The target is a DUF6396 domain-containing protein from Neisseria.

Target sequence: MIYLRKAADLGNAKAQYEVGELLMKIQDDGSKKLRLKISDSMNRCAAEQIYPDVNAAKSATAAFSVDKIYDKAFFYSHQGTKAGKDSSAQVASKAFYTDNPKSRYKQWGIPEDKERSRRYRIISDYLTRHAHLKPELNVHDLDEIVPLPPAQLPKWDGKIAIQRFVEGPAPAKPSDELVRKLAQQAGLNPQTGLPK

Starting binder sequence: MKEKLLEFVLKKVAEGDPEFISVGKELIRQEDRGDPDSKVKKTLKKLKKIAKKEFPDLSEKDLAELAYIAMIYVEPILGNVQ

Predicted starting complex, target first:
């Protein structure tokens, strides 16, 4: 507890998530509602990092779903997708696709958008099929593919950044002459890459 | 009541209770397929049975809330279950 709390105070997303989970499990007299509120705030903070913790994003999605705060539940499903979680992408896909009259996502009140739904589904399928790439598996370029409403959707070729890296050809090694020129322009030693 | 239902779901998921998780997965699949109410009611009856010790007299409304919370917390375990 103490070491996780120190790391959480320093902004570590995983540690913030762990402290939040421990606080939710504490059952003592008179403080449970306050501890749940503090735990929710810390989980929200962990899920809002530039590189969100996948467990914090899943936890926040669930908590806001239970509390029926659906704009936040959706936001954290988007953040979980960035972190590489296939179930978060599946949730986000379902939230935009409500043709099924029995879908619980109809109560989320998000205007249907079948193209956003399709993009999240493609991403979700990729994340499931390539789970072996963890922990490196992520969709940090998600906002360039499926930016949050009301942003208009950009053109998309159906691929995420990590997919292009894994499936693409190896980058050509730059010539020694190009490396020398770039180092000179940047004021760096071309042999070491360090400042001159 | 909602808080007690949430605590029950969190306990069952944390324990990895296979019967509870199986019922939650089936509720999600039934929702996705659009299964008829008669099939969903059979699955809800199983959920009520699992919960009977802690909640011997669940109303239909509270059972629906329990199912809703169960699906929320089981869905991340599923990943892309179809």
């Amino acid at each position: 507890m103490i070491y996780l709390r120190k790391a959480a105070d320093l902004g570590n997303a995983k540690a913030q998530y762990e402290v939040g989970e421990l606080l939710m499990k504490i059952q003592d007299d008179g403080s449970k509602k306050l501890r749940l509120k503090i735990s929710d705030s810390m989980n929200r903070c962990a899920a809002e990092q530039i590189y969100p913790d996948v467990n914090a994003a899943k936890s926040a999605t669930a908590a806001f779903s239970v509390d029926k705060i659906y704009d936040k539940a959706f936001f954290y499903s988007h953040q979980g997708t960035k972190a590489g979680k296939d179930s978060s992408a599946q949730v986000a896909s379902k939230a935009f696709y409500t043709d099924n009259p029995k879908s619980r996502y109809k109560q989320w009140g998000i205007p249907e958008d079948k193209e956003r739904s399709r993009r999240y589904r493609i991403i979700s399928d990729y994340l499931t099929r390539h789970a072996h790439l963890k922990p490196e598996l992520n969709v940090h370029d998600l906002d360039e593919i499926v930016p949050l409403p009301p942003a208009q959707l950009p053109k998309w070729d159906g691929k995420i950044a990590i997919q292009r890296f894994v499936e693409g050809p190896a980058p050509a090694k730059p010539s020694d002459e190009l490396v020398r020129k770039l180092a000179q322009q940047a004021g760096l030693n071309p042999q070491t890459g360090l400042p001159k | 009541m909602k808080e007690k239902l949430l605590e029950f779901v969190l306990k069952k998921v944390a324990e990895g209770d296979p019967e509870f998780i199986s019922v939650g997965k089936e509720l999600i699949r039934q929702e996705d397929r659009g299964d008829p109410d008669s099939k969903v009611k059979k699955t809800l009856k199983k959920l009520k049975k699992i919960a009977k010790k802690e909640f011997p007299d669940l109303s239909e409304k509270d059972l629906a809330e329990l199912a809703y919370i169960a699906m929320i917390y089981v869905e991340p375990i599923l990943g892309n279950v179809q």

Every structure and every change in binding described here is a computed prediction, not a measurement.

What happens on changing the binder's glycine 34 to alanine, in a loop that grazes the target's Lys102? Predicted affinity falls steeply, and no reliable binding pose emerges. The loop may favor glycine's flexibility, though so light a contact does not explain the loss.

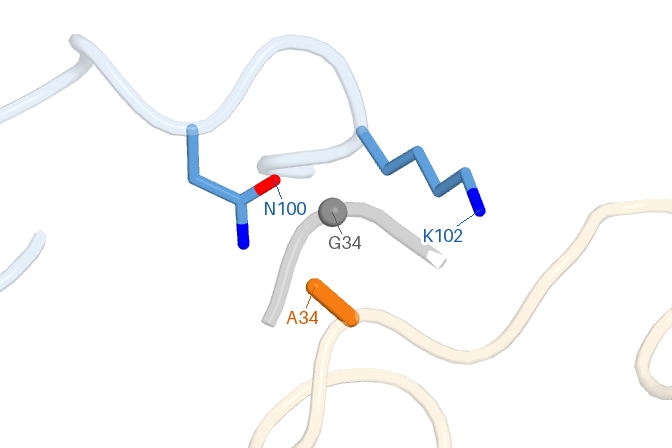
Glycine 34 to alanine near target Asn100 and Lys102, with the old side chain gray, the new one orange and target residues blue. Here and below, any dashes link polar atoms that lie close in one sampled model; the text counts only contacts that most of the models share.

How does tyrosine 68 to glutamate fare? This tyrosine, on the binder's fourth helix, hydrogen-bonds to the backbone of target Ser65 and rests against Ser65, Arg104 and Gln107. Predicted affinity rises, making this variant the current lead. Glutamate trades those contacts for a hydrogen bond to Gln107, and its negative charge probably suits the nearby target residues Lys68 and Arg104.

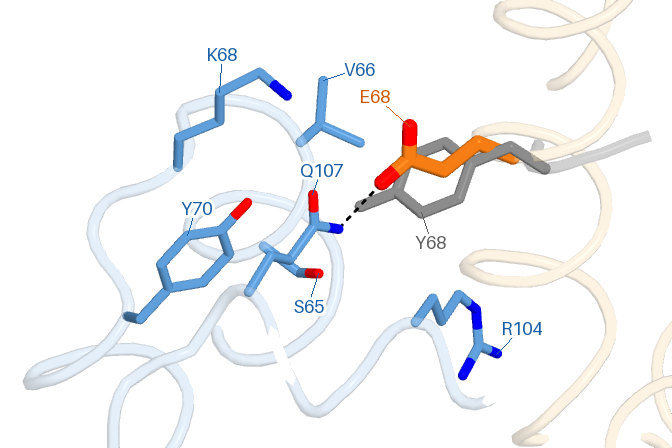
Tyrosine 68 to glutamate among target Ser65, Lys68, Arg104 and Gln107.

What about aspartate 32 to phenylalanine, where the binder's second helix forms a salt bridge with target Lys94? The result is a large fall in predicted affinity, with no dependable pose. The ring cannot replace the charge pairing and may be too bulky for these polar surroundings.

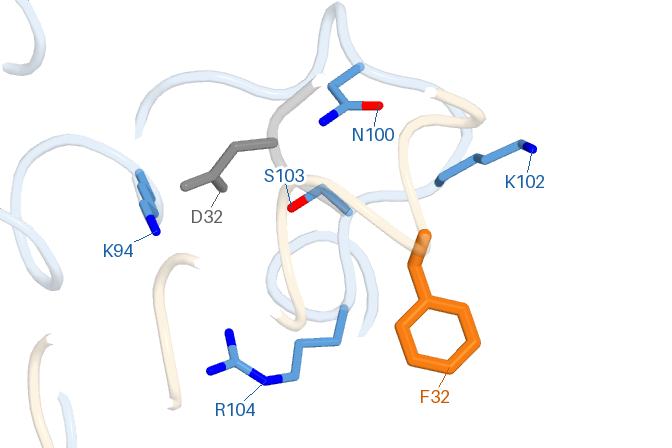
Aspartate 32 to phenylalanine near target Lys94, Asn100 and Arg104.

Next door, what does glutamate 31 to lysine do? The binder's glutamate lies against target Ser103 and Arg104, forms a salt bridge and a hydrogen bond with Arg104, and bonds to Asn100 through its own backbone. Predicted affinity falls sharply, and the binder cannot be placed with confidence. A positive side chain is likely repelled by Arg104.

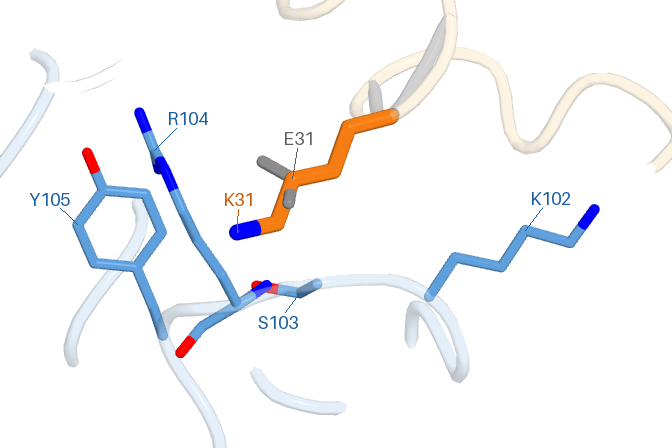
Glutamate 31 to lysine beside target Lys102, Ser103 and Arg104.

How does the binder respond to glycine 34 to glutamine, back at the light contact with target Lys102? As with alanine, predicted affinity falls a long way and the pose is uncertain. Neither neutral replacement suits this loop in the current lead.

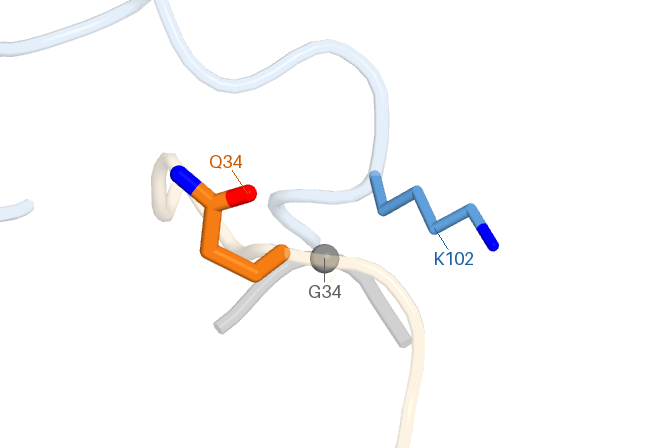
Glycine 34 to glutamine near target Lys102.

And proline 36 to tyrosine, at another binder loop position that only brushes target Lys102? This variant also has far lower predicted affinity and no convincing pose. Proline restricts the backbone, so it may help shape the loop for its neighbors' contacts.

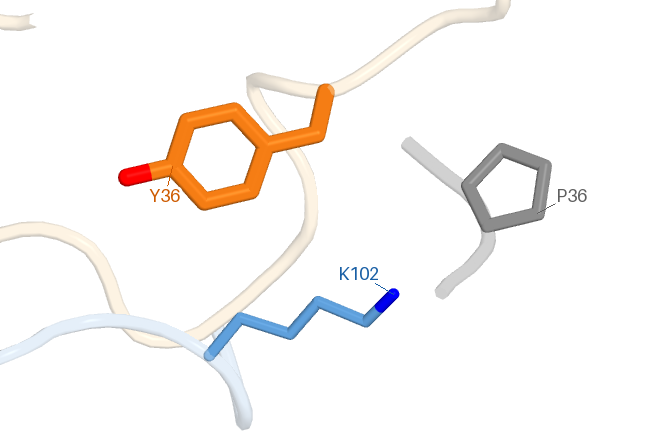
Proline 36 to tyrosine near target Lys102.

What follows from glutamate 68 to arginine, replacing the binder residue that bonds to target Gln107? Predicted affinity falls heavily, leaving no trustworthy pose. With glutamate ahead of tyrosine and arginine far behind, the order suggests that the target's positive charge governs this position.

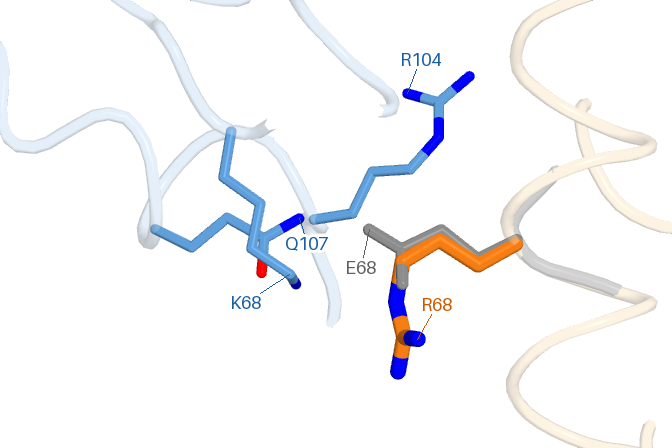
Glutamate 68 to arginine near target Lys68, Arg104 and Gln107.

What is the combined effect of leucine 10 to tyrosine, tyrosine 73 to phenylalanine and valine 81 to isoleucine? The binder's Leu10 has no lasting target contact, Tyr73 sits against target Ala62, and Val81 skims target Gln90. Together they make predicted affinity fall. Tyr10 reaches target Met24, Phe73 still meets Ala62, and Ile81 has no consistent partner. No single substitution can be assigned the loss.

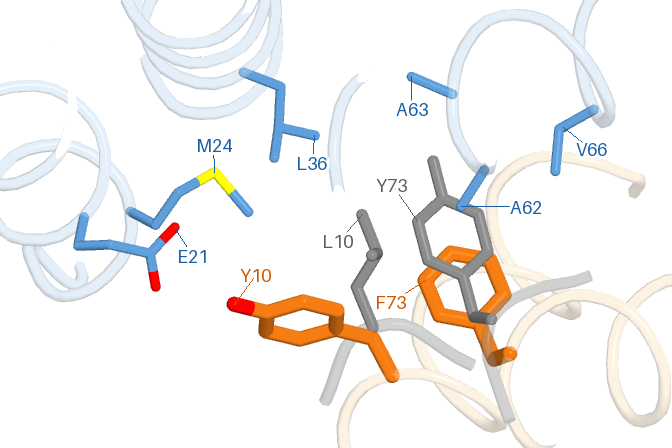
Tyrosine 73 to phenylalanine and leucine 10 to tyrosine, with target Met24, Ala62 and Val66.

How does tyrosine 73 to lysine do alone, at that fourth-helix contact with target Ala62? Predicted affinity falls. Lysine still touches Ala62, but a flexible, charged chain probably covers this nonpolar patch less well than a ring.

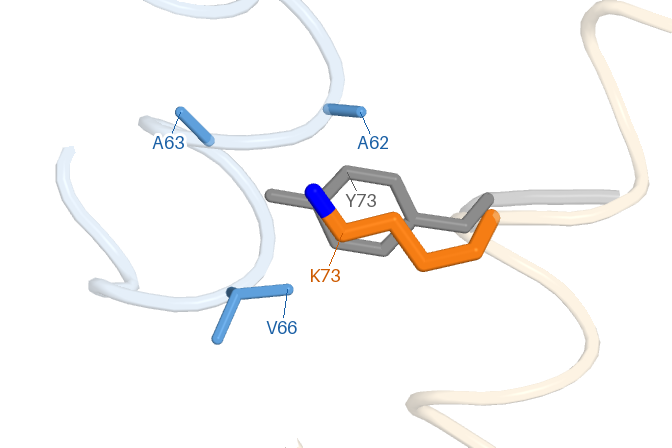
Tyrosine 73 to lysine beside target Ala62, Ala63 and Val66.

What comes of glutamine 82 to phenylalanine, at the binder's tip, which just reaches target Arg121? Predicted affinity holds about level, and the lead stands. The ring settles against target Thr128, but a contact from a loose chain end may be worth little.

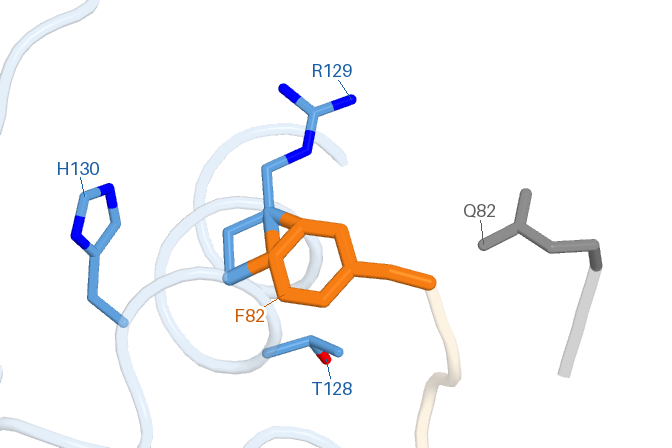
Glutamine 82 to phenylalanine near target Thr128, Arg129 and His130.

What does aspartate 32 to glutamine do at the binder's salt bridge with target Lys94? Predicted affinity falls, though less than with phenylalanine. Glutamine makes only glancing contact with target Lys94 and Asn100, suggesting that polarity cannot fully stand in for negative charge.

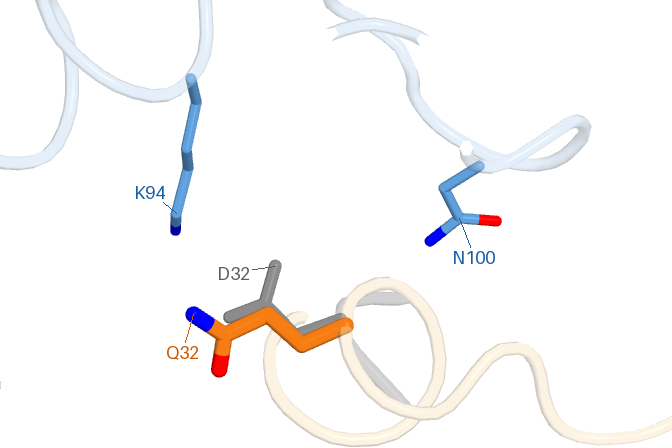
Aspartate 32 to glutamine near target Lys94 and Asn100.

How about proline 76 to valine, where the binder's fourth helix leans on target Lys58? Predicted affinity rises, and this variant becomes the current lead. Valine keeps Lys58, adds contacts with target Thr61 and Ala62, and hydrogen-bonds through its backbone to target Ser87. Elsewhere, binder Glu7 gains a salt bridge with target Lys32, and binder Glu31 meets target Lys102. The branched side chain probably fills the space better, and removing proline may let the helix settle closer.

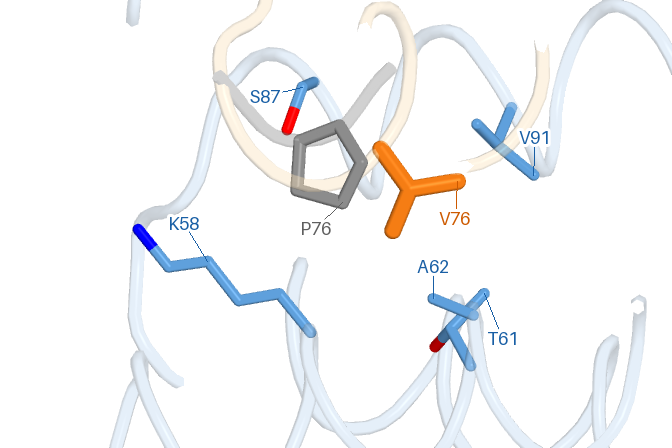
Proline 76 to valine among target Lys58, Thr61, Ala62 and Ser87.

Does aspartate 57 to asparagine matter, in a binder loop with no regular target contact? Predicted affinity is essentially unchanged, so the substitution is not kept. Asparagine also stays clear of the target, which likely makes the lost charge unimportant.

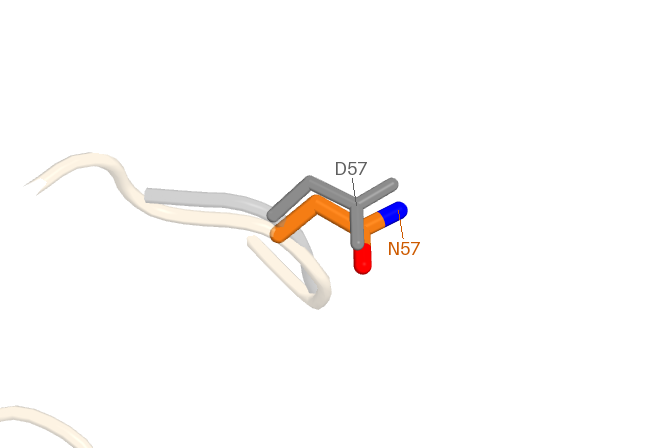
Aspartate 57 to asparagine, with no target residue close enough to draw.

What happens when aspartate 35 to glutamate, leucine 78 to isoleucine and asparagine 80 to glycine come together? The backbone of binder Asp35 bonds to target Lys102, Leu78 lightly touches target Lys85, and Asn80 has no stable contact in the current lead. Predicted affinity rises, and all three pass into the new lead. Each position keeps the same relationship to the target, so the contacts neither explain the gain nor single out a substitution.

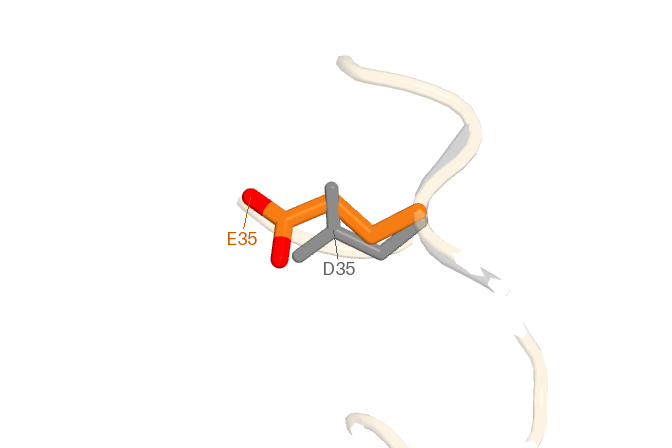
Aspartate 35 to glutamate, with no target residue close enough to draw.

What of glutamate 35 to tyrosine, at that binder backbone bond to target Lys102? Predicted affinity barely moves, and glutamate stays. Tyrosine makes the same bond, suggesting that the main chain matters more here than the side chain.

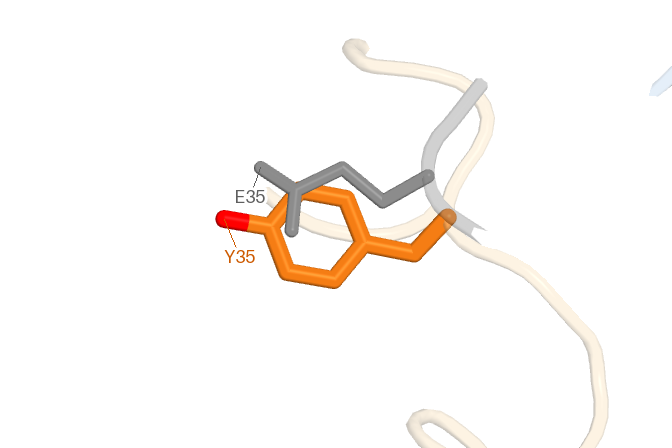
Glutamate 35 to tyrosine, shown without target residues because none is near enough.

How does glycine 34 to aspartate turn out, where the binder loop brushes target Lys102? There is no clear change in predicted affinity, and the lead keeps glycine. Aspartate rests against target Asn100, so this position can hold a side chain. Its charge near Lys102 may offset a cost that alanine and glutamine could not, although those were tested in earlier leads.

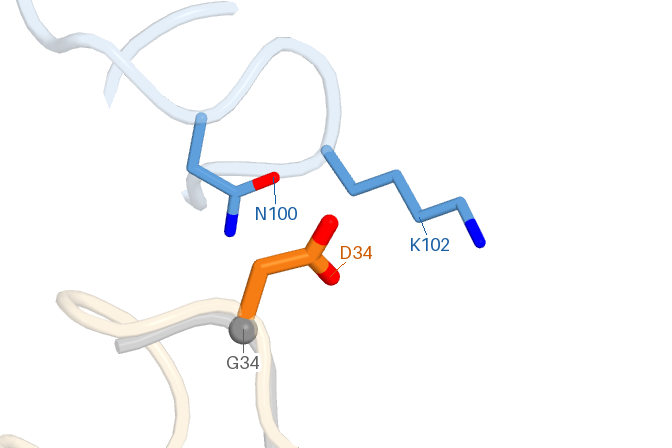
Glycine 34 to aspartate near target Asn100 and Lys102.

What results from combining glutamate 3 to arginine, alanine 14 to glycine and glutamate 31 to serine? The first two, on the binder's first helix, make no sustained target contact, while Glu31 engages target Asn100, Lys102, Ser103 and Arg104. Predicted affinity stays about the same, and the lead is retained. Arg3 and Gly14 remain out of contact, and Ser31 keeps only the backbone bond to Asn100. The Arg104 salt bridge may therefore be dispensable, with lysine's earlier loss reflecting repulsion, though the accompanying substitutions could mask a cost.

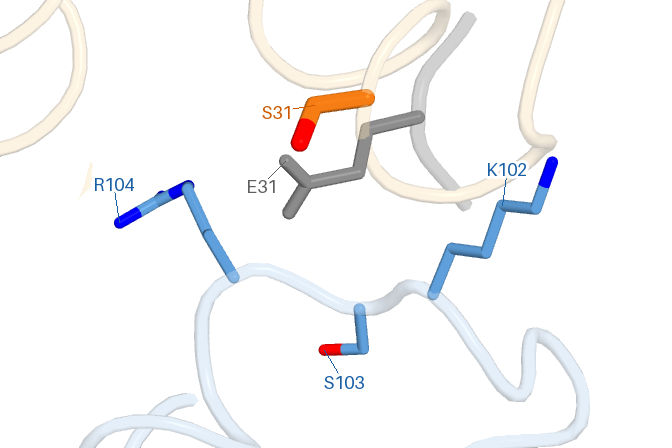
Glutamate 31 to serine beside target Lys102, Ser103 and Arg104.

The best design overall carries tyrosine 68 to glutamate, proline 76 to valine, aspartate 35 to glutamate, leucine 78 to isoleucine and asparagine 80 to glycine. Its predicted affinity is far above that of the start, and its interface is modelled with confidence.

Final binder sequence: MKEKLLEFVLKKVAEGDPEFISVGKELIRQEDRGEPDSKVKKTLKKLKKIAKKEFPDLSEKDLAELAEIAMIYVEVIIGGVQ

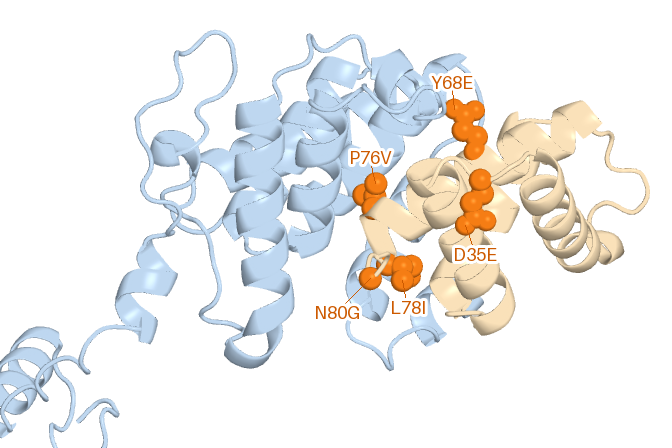
The final complex, with the target pale blue, the binder pale orange and side chains that differ from the start as orange spheres.

The predictions favor a binder that meets this target's lysines and arginine with acidic side chains. Binder Asp32 pairs with target Lys94, and binder Glu68 bonds to target Gln107 and, in the final model, forms a salt bridge with target Lys68. Binder Glu31 pairs with target Arg104, though serine may serve there too. Binder Asp37 and Glu75, neither of them varied, add salt bridges, the first to target Lys102 and the second to Lys94 and Arg104.

Against the target helix spanning Lys58 to Val66, the predictions favor largely nonpolar side chains: the binder's Ile72, Tyr73, Ile77 and especially valine in place of proline at 76. Binder position 35 contributes through its backbone and tolerates quite different side chains. The substitutions to avoid, on these predictions, are positive charges at binder positions 31, 68 and 73, loss of the acid at 32, alanine or glutamine at 34, and tyrosine in place of Pro36.